Researcher: The target is riboflavin kinase from Methanobacteriaceae: MKFEGKVTSGLRKAGGFIQKEVYQEQYLDKLGFKPYPGTLNIKLNKGVDINIKKKYEKRLKIIEGNNELGDVYFLMASISNDKTTTNGAILFPTKTVHKFDTLEFVSEEKLRDSMKLNDDSKVVISI

The starting nanobody, numbered sequentially like the target, is: EVQLVESGGGVVQPGGSLRLSCVASRITEPIGIMAWYRQTPGNQRDWLATIDSDGITSYADSVKGRFTVSRDNAKNTVYLQMNSLRPEDTALYYCRDKIYDYWGQGTLVTVSS

Modelled complex:
């Protein structure tokens, strides 16, 4: 299923969790890649009023946290613009500050550079 | 409301084995991401193992190689096979639904000679 949105700026501290040691040890086994240490934030279009985490709750996978750091749920997904499709995952950290209409997407690559994305660039998420 | 009921606890000698069961009832959908925890008095619950809806498992280092989590979706049941048990494994064992944050009541495992 495909969801349209626009690239947006996230909060500075949201990307810091990616580099925590407890998560780093699990990435290759669970995602199949080591993510670039930053998320691409995607605000879903206003006409898309859906909670993706809840819609796909039976397909969720998990990166285990510890006593101090929360679990990170995720879905494998791809992101597309007009010319490029890149594989990655949508992350749902249990301690996120984003609304459900803002997705946090990770890939092996820095997507802003590899797909030449700026704020308000149109993208499509495929699950 | 979903109910999780653990069973299979008991007293076993060191080196022995037990199989715990966690049965989910009052559900309208298959169980999702399920996990096992244990707790000793005065301590917080320790995560042991997780199994997702596709059967992918994760284990804490303290039990890796000795414990195995599995599921039977037709029975809405998750199992914890515990082998090579040690006195340190003595605890109250809980199952948890990690999507909806339901917990069972626990089943006691005592490992002693």
């Amino acid at each position: 299923m495909k969801f349209e949105g626009k690239v947006t700026s996230g909060l500075r501290k949201a990307g810091g969790f990616i580099q925590k040691e407890v998560y780093q040890e699990q990435y290759l086994d669970k995602l199949g890649f080591k993510p670039y240490p930053g998320t691409l934030n995607i605000k879903l279009n206003k006409g898309v009023d859906i909670n993706i985490k809840k819609k796909y709750e039976k397909r969720l996978k998990i990166i285990e946290g510890n006593n101090e750091l929360g679990d990170v749920y995720f879905l494998m997904a791809s992101i597309s613009n007009d010319k490029t499709t890149t594989n990655g995952a949508i992350l749902f950290p249990t301690k996120t500050v984003h609304k459900f209409d803002t997705l946090e997407f990770v890939s092996e690559e820095k997507l802003r550079d590899s797909m030449k994305l700026n704020d308000d660039s149109k993208v499509v998420i495929s699950i | 409301e979903v109910q999780l009921v653990e069973s299979g606890g008991g007293v076993v000698q060191p080196g022995g084995s037990l199989r715990l069961s966690c049965v989910a009832s009052r559900i309208t959908e298959p169980i999702g991401i399920m996990a096992w925890y244990r707790q000793t008095p005065g301590n917080q619950r320790d995560w042991l193992a997780t199994i997702d809806s596709d059967g992918i498992t994760s284990y804490a280092d303290s039990v890796k190689g000795r414990f195995t989590v599995s599921r039977d979706n037709a029975k809405n049941t998750v199992y914890l096979q515990m082998n090579s048990l040690r006195p340190e494994d003595t605890a109250l064992y809980y199952c948890r639904d990690k999507i909806y944050d339901y917990w069972g009541q626990g089943t006691l495992v005592t490992v002693s000679s």

Modeller: The structures are computed rather than measured, so every effect on binding is a prediction.

Researcher: The binder's Tyr100, in CDR3, lies against the target's Glu57 and hydrogen-bonds to it. Does Tyr100Lys outperform the starting design?

Modeller: Yes, it is predicted to, and it becomes the best design so far. Lys100 forms a salt bridge with Glu57, and the opposite charges probably explain the gain.

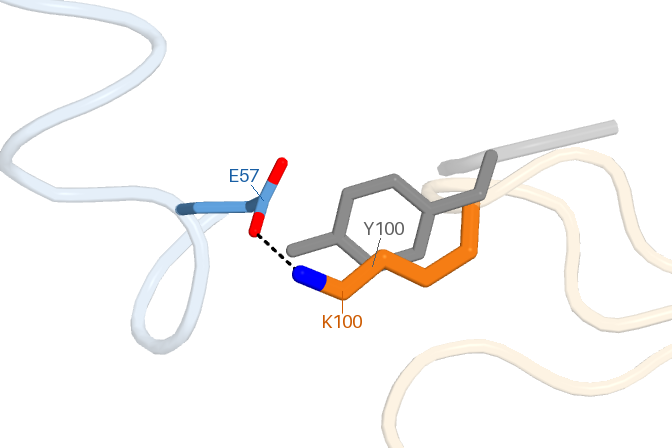
Tyr100Lys beside target Glu57, with the old side chain gray, the new one orange and target residues blue. These views use one predicted model apiece and draw its polar contacts as dashes; the discussion ignores those that don't recur across predictions.

Researcher: Predict the effect of Lys100Asp, at that same salt bridge, on complex formation.

Modeller: It is predicted to be strongly disfavoured, with no reliable placement of the binder. Aspartate probably repels the target's Glu57. Lys100 stays.

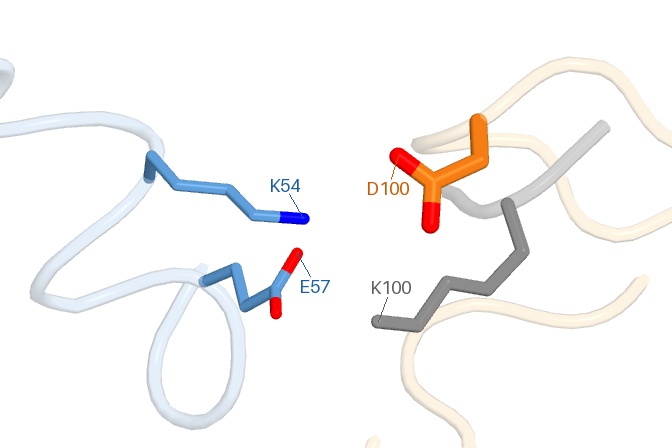
Lys100Asp with target Lys54 and Glu57.

Researcher: Ser53, in the binder's CDR2, only grazes the target's Lys58. What is your verdict on Ser53Asn?

Modeller: Favourable; predicted binding goes up, and the edit is kept. Asn53 hydrogen-bonds to the backbone of Lys58, probably thanks to its longer reach. The binder's Glu29 also leaves Lys58 and the like-charged target Glu57, which may contribute.

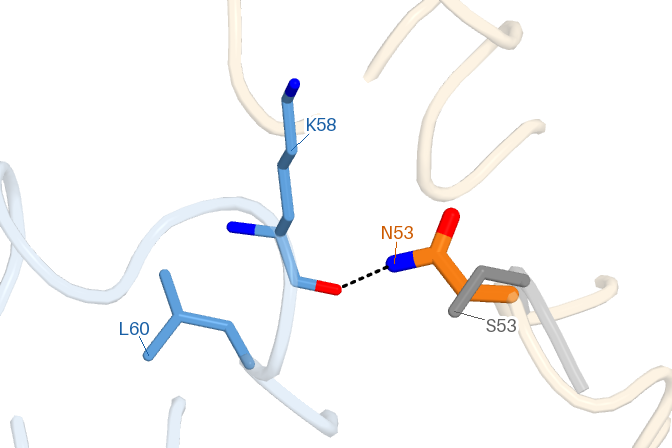
Ser53Asn with target Lys58 and Leu60.

Researcher: Next is Ile33Leu + Asn53Gly + Ile56Leu + Lys98Gly. The binder's Ile33, in CDR1, rests on target Leu60, Lys61, Ile62 and Tyr73, Asn53 has its new bond, and Ile56 has no steady partner. Lys98, in CDR3, lies along target Ile62, forms salt bridges with Glu64 and Asp71, and bonds through its backbone to Tyr73. Would this design hold on more firmly?

Modeller: No, far less firmly in the prediction, which finds no convincing complex. Losing both salt bridges of Lys98 is a plausible cause, but four simultaneous edits leave that open.

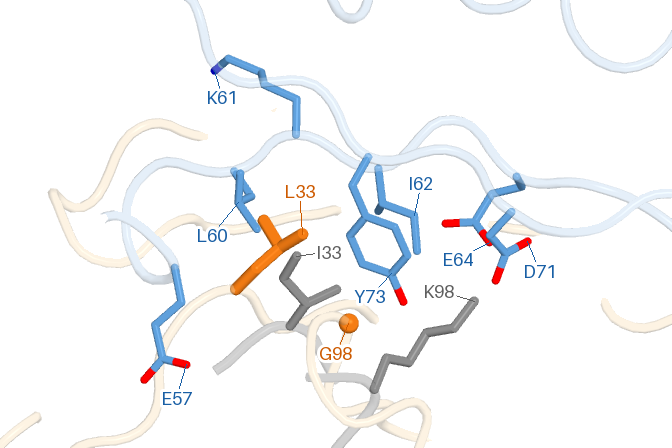
Ile33Leu and Lys98Gly with target Glu57, Leu60, Lys61, Ile62, Glu64, Asp71 and Tyr73.

Researcher: The binder's Glu29 now has no lasting contact, while in CDR2 Thr50 hydrogen-bonds to target Glu64 and Ser58 to target Lys30. My colleague thinks Glu29Leu + Thr50Glu + Ser58Thr binds more poorly than the best design so far. Is that true?

Modeller: Yes, predicted binding is far poorer and the placement is uncertain. Glu50 would bring an acid up against Glu64, although the other edits may matter too.

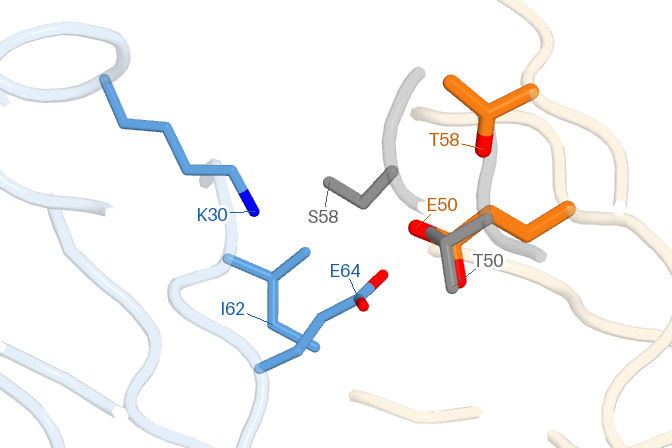
Thr50Glu and Ser58Thr with target Lys30, Ile62 and Glu64.

Researcher: How does Thr50Asn + Asn53Arg + Ser58Glu + Ile99Pro alter the interaction? The first three residues hydrogen-bond to the target's Glu64, Lys58 and Lys30 respectively, and the binder's Ile99 sits against target Glu57 and Tyr73.

Modeller: The predicted interaction is greatly diminished, with no dependable arrangement. Proline may distort CDR3 beside Lys98, and arginine would face a target lysine, but neither is tested alone.

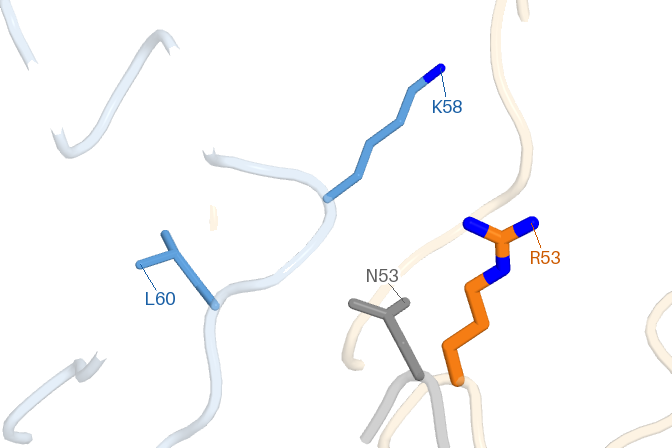
Asn53Arg, overlaid on the earlier design's pose, with target Lys58 and Leu60.

Researcher: Glu29Asp + Thr50Val + Asp52Glu + Lys98Ser changes the binder's free Glu29, its two partners for target Glu64, and Asp52, which forms a salt bridge with target Lys61. Does it outperform the best design so far?

Modeller: No, it is predicted to underperform badly, and no clear complex emerges. Valine has no hydroxyl and serine no charge, so Glu64 probably loses both partners.

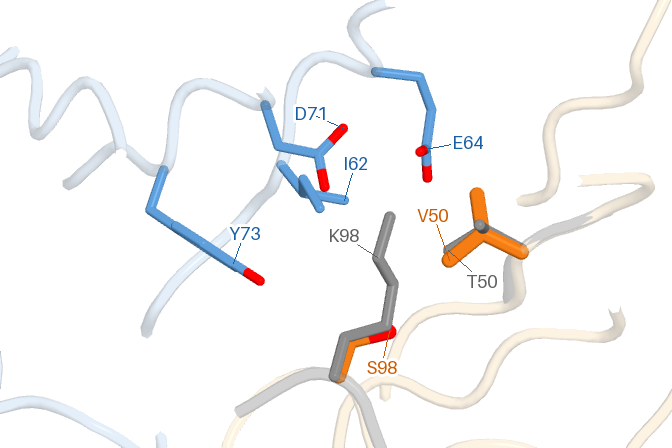
Lys98Ser and Thr50Val, overlaid on the earlier pose, with target Ile62, Glu64, Asp71 and Tyr73.

Researcher: Predict the outcome of Ser58Lys alone, replacing the binder's hydrogen bond to target Lys30.

Modeller: Complex formation is predicted to be strongly disfavoured. The new lysine leans on target Gln26 and Glu64, the bond to Lys30 disappears, and the binder's framework Trp47 loses contact with Glu64. A long, positive side chain probably crowds this spot and may repel Lys30.

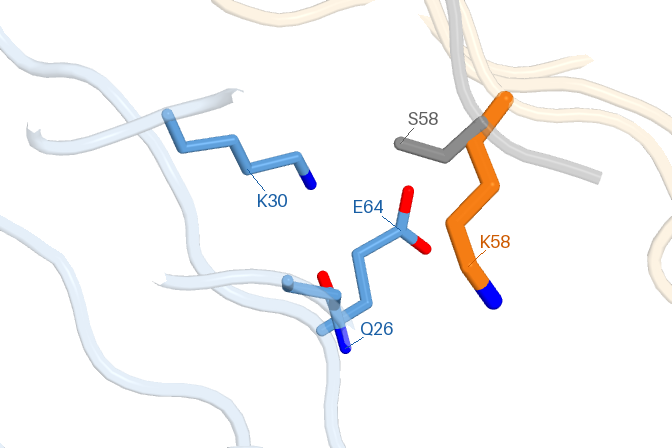
Ser58Lys with target Gln26, Lys30 and Glu64.

Researcher: What is your verdict on Gly32Pro + Asn53Gly + Asp54Ser + Ile99Leu? The binder's Gly32 has no steady partner, Asn53 bonds to target Lys58, Asp54 pairs with target Lys61, and Ile99 meets target Glu57 and Tyr73.

Modeller: Unfavourable; predicted binding goes down. Pro32 settles against target Glu57 and Lys58, the binder's Glu29 returns to Lys58, and Leu99 adds target Leu60. However, Gly53 loses its hydrogen bond and Ser54 only brushes Lys61. Those polar losses may outweigh the added packing.

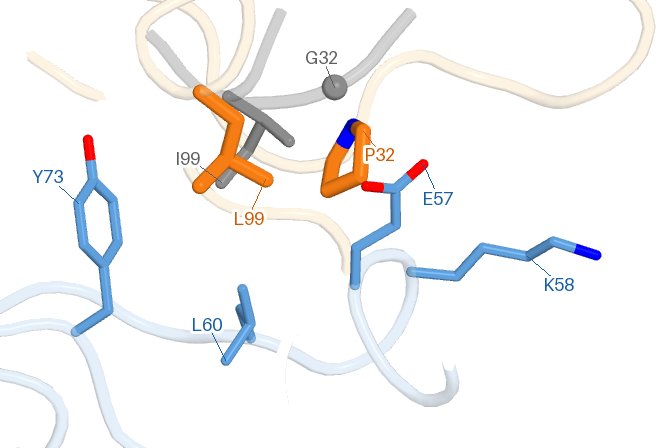
Ile99Leu and Gly32Pro with target Glu57, Lys58, Leu60 and Tyr73.

Researcher: The binder's Thr50 and Lys98 both engage target Glu64, and Lys98 also reaches Asp71. With Thr50Lys + Lys98Arg, would it hold on more firmly?

Modeller: No, it is expected to hold far less firmly, and its position becomes uncertain. Both new residues complement the acids in charge, so the trouble may be their size or their mutual repulsion.

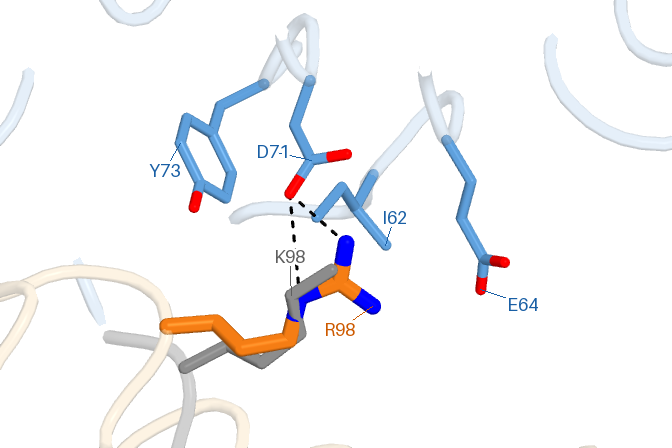
Lys98Arg with target Ile62, Glu64, Asp71 and Tyr73.

Researcher: Asn53Tyr + Asp54Ser + Lys98Ser replaces the binder's links to target Lys58, Lys61, Glu64 and Asp71. Is my colleague right that it binds more poorly?

Modeller: Yes, far more poorly by prediction, with no trustworthy complex. The two serines remove salt bridges on both sides of the site, which could mask any effect of Tyr53.

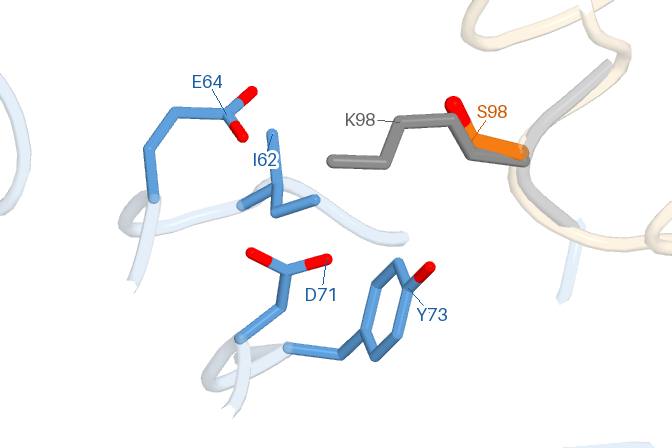
Lys98Ser, overlaid on the earlier pose, with target Ile62, Glu64, Asp71 and Tyr73.

Researcher: The binder's Ile33 covers target Leu60, Lys61, Ile62 and Tyr73, and Thr50 bonds to Glu64. How does Ile33Val + Thr50His alter the interaction?

Modeller: It is greatly diminished in the model, which cannot place the binder reliably. Valine may underfill the hydrophobic patch, or histidine may be too bulky beside Glu64.

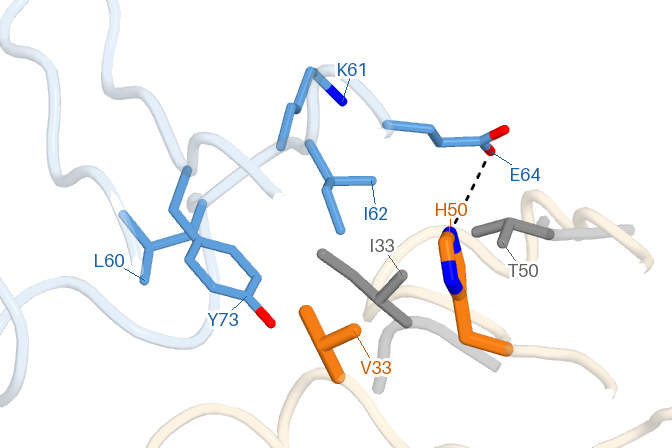
Ile33Val and Thr50His with target Leu60, Lys61, Ile62, Glu64 and Tyr73.

Researcher: Lys98Val changes only the binder residue that touches target Ile62, Glu64, Asp71 and Tyr73. Does it outperform the best design so far?

Modeller: No, it is predicted to fall far short, with no settled binding position. This isolates Lys98. Valine offers a hydrophobic surface, but apparently cannot replace the reach and charge that serve both acids.

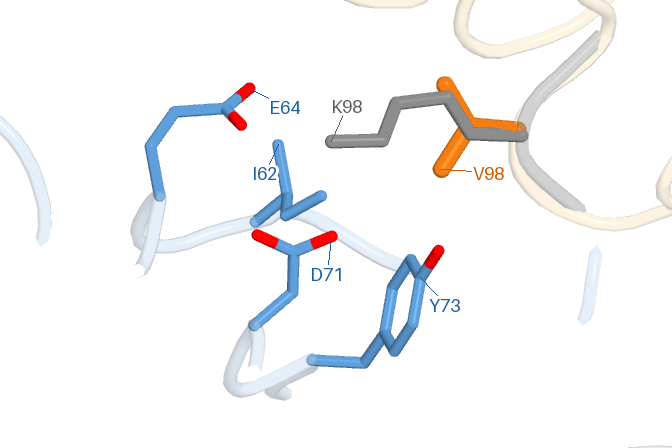
Lys98Val, overlaid on the earlier pose, with target Ile62, Glu64, Asp71 and Tyr73.

Researcher: Predict the outcome of Glu29Leu + Asp54Ala + Ser58Asn + Lys98Glu. The binder's Glu29 is unpaired, Asp54 meets target Lys61, Ser58 meets target Lys30, and Lys98 bridges the two acids.

Modeller: Complex formation is predicted to be strongly disfavoured, and no credible arrangement appears. Glu98 would face target Glu64 and Asp71, probably turning attraction into repulsion, while Ala54 gives up another salt bridge.

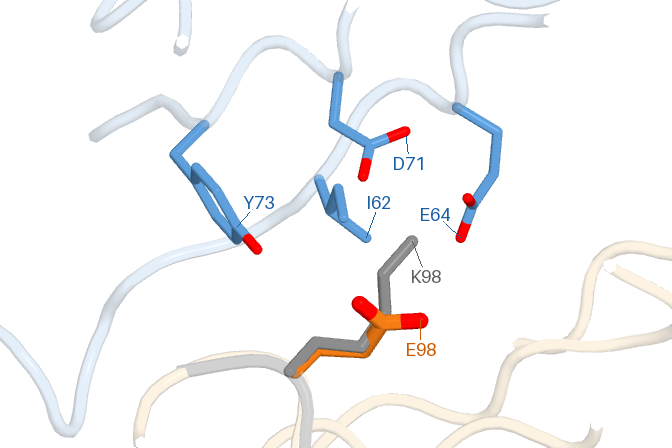
Lys98Glu, overlaid on the earlier pose, with target Ile62, Glu64, Asp71 and Tyr73.

Researcher: The binder's Pro30, in CDR1, has no steady contact, and Ile99 touches target Glu57 and Tyr73. What is your verdict on Pro30Gly + Ile99Leu?

Modeller: Favourable; predicted binding rises, and both edits are carried forward. Leu99 extends to target Leu60. The backbones of the binder's Glu29, Gly30 and Ile31 now hydrogen-bond to target Lys58, though Glu29 again nears the like-charged Glu57. Glycine probably frees the loop to move in, but the credit cannot be divided.

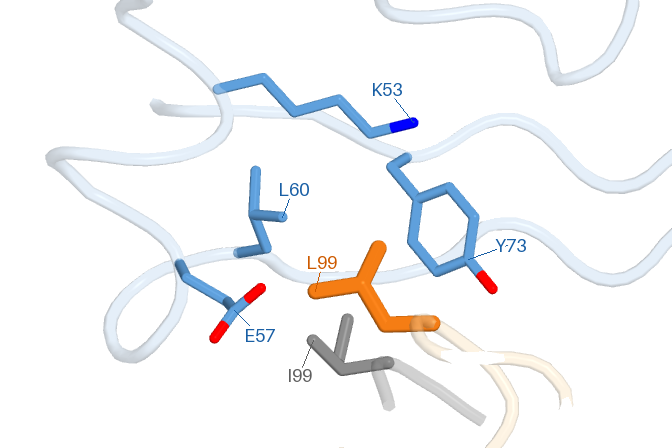
Ile99Leu with target Lys53, Glu57, Leu60 and Tyr73.

Researcher: The binder's Glu29 bonds to target Lys58 near Glu57, Asp52 pairs with target Lys61, Ile56 is free, and Lys100 pairs with Glu57. With Glu29Asp + Asp52Glu + Ile56Thr + Lys100Tyr, would it hold on more firmly?

Modeller: Yes, more firmly in the prediction, making it the best design so far. The longer Glu52 forms salt bridges with target Lys30 and Lys61, lies against Lys61 and Ile62, and hydrogen-bonds to the Ile62 backbone. Thr56 bonds to Lys61. Asp29 keeps its backbone bond without crowding Glu57, and Tyr100 regains its original contacts. Together these changes seem to outweigh the salt bridge given up.

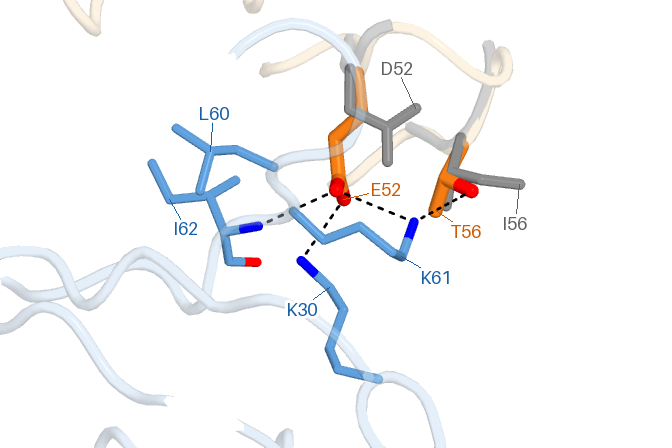
Asp52Glu and Ile56Thr with target Lys30, Leu60, Lys61 and Ile62.

Researcher: Glu52Leu + Lys98Gly + Leu99Ile alters that Glu52 network, the binder's bridge to target Glu64 and Asp71, and its contacts with target Glu57, Leu60 and Tyr73. Does it bind more poorly, as my colleague thinks?

Modeller: Yes, predicted binding is far poorer, with no well-defined complex. Losing Lys98 may be enough, given the valine result, and Leu52 also gives up the polar contacts of glutamate.

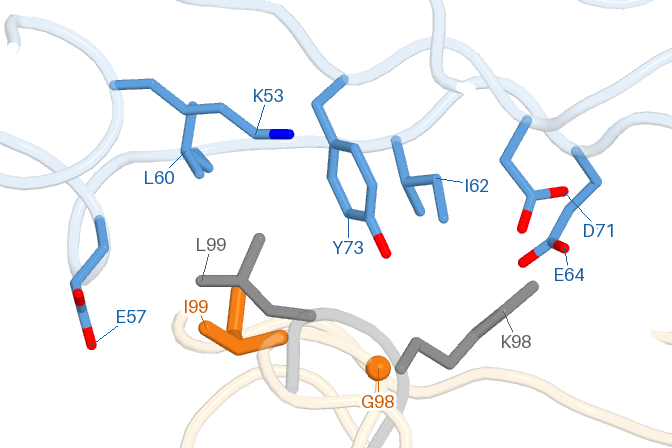
Leu99Ile and Lys98Gly, overlaid on the earlier pose, with target Lys53, Glu57, Leu60, Ile62, Glu64, Asp71 and Tyr73.

Researcher: How does Glu52Tyr + Asn53Tyr + Tyr100Asn alter the interaction? The binder's Glu52 engages target Lys30, Lys61 and Ile62, Asn53 touches and bonds to target Lys58, and Tyr100 bonds to target Glu57.

Modeller: The predicted interaction is enhanced, and all three edits are kept. Tyr52 loses the salt bridges but still rests on Lys61 and Ile62 and bonds to the Ile62 backbone. Tyr53 lies across Glu57 and Lys58, while Asn100 has no steady contact.

In the binder's framework, Gln44 reaches target Asn67 and Trp47 gains a hydrogen bond to Glu64. Its Asp29 and Gly30 lose their bonds to Lys58, and Ile33 leaves Ile62. Aromatic rings against the long target side chains may compensate, but the contacts alone don't explain the net gain.

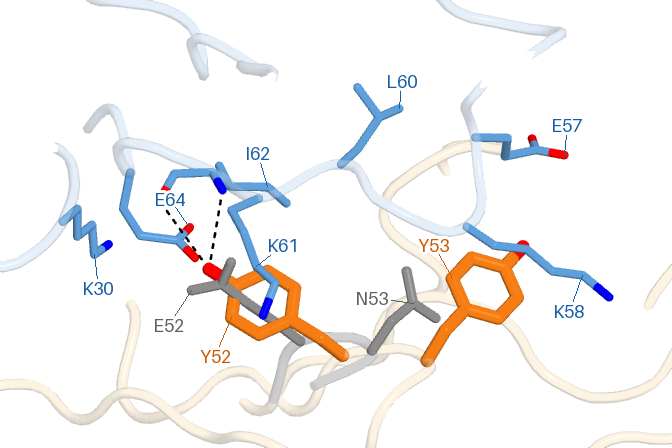
Glu52Tyr and Asn53Tyr with target Lys30, Glu57, Lys58, Leu60, Lys61, Ile62 and Glu64.

Researcher: The binder's Thr50 bonds to target Glu64, Tyr53 covers target Glu57 and Lys58, Ser58 just brushes target Lys30, and Leu99 meets Glu57 and Tyr73. Does Thr50Phe + Tyr53Asn + Ser58Asp + Leu99Ser outperform the best design so far?

Modeller: No, it is predicted to underperform badly, without a reliable placement. Phenylalanine cannot keep the hydrogen bond to Glu64, and serine would lose hydrophobic contact with Tyr73. Either could contribute.

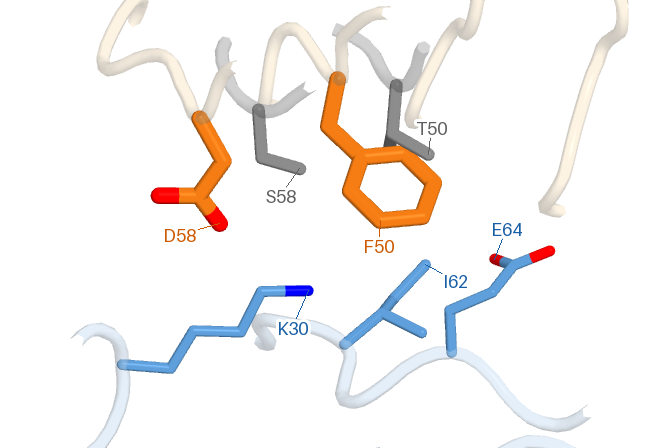
Thr50Phe and Ser58Asp with target Lys30, Ile62 and Glu64.

Researcher: Which design is best overall?

Modeller: The one with Glu29Asp + Pro30Gly + Asp52Tyr + Ser53Tyr + Ile56Thr + Ile99Leu + Tyr100Asn relative to the start. It is predicted to bind far better, with a confidently modelled interface: EVQLVESGGGVVQPGGSLRLSCVASRITDGIGIMAWYRQTPGNQRDWLATIYYDGTTSYADSVKGRFTVSRDNAKNTVYLQMNSLRPEDTALYYCRDKLNDYWGQGTLVTVSS

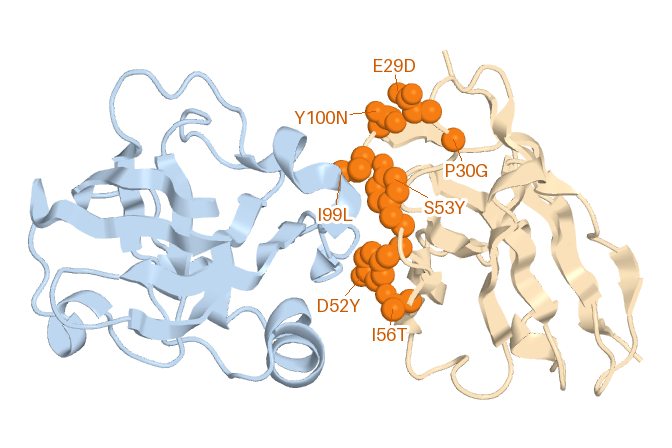
The final complex, with the target pale blue, the binder pale orange and side chains that differ from the start as orange spheres.

Researcher: What does this target want from a binder?

Modeller: The predictions favor a lysine at binder position 98, lying along target Ile62 and bridging Glu64 and Asp71. Every design that replaces it fares far worse. The binder's Arg96 also pairs with Asp71, while Thr50 and Trp47 hydrogen-bond to Glu64. A small hydroxyl side chain seems to suit position 50, though it is never changed alone.

Around target Lys61, the predictions favor an acid at binder position 54 and a hydrogen-bonding threonine at 56. Tyrosines at 52 and 53 cover target Lys61, Ile62, Glu57 and Lys58, and a hydrophobic leucine at 99 meets Tyr73. These preferences come from combined edits, so each is less certain.

Binder position 100 accommodates lysine, tyrosine or asparagine, but the predictions argue against aspartate there, beside target Glu57. They also argue against lysine in place of the binder's Ser58, and against giving up the positive charge that faces the target's Glu64 and Asp71.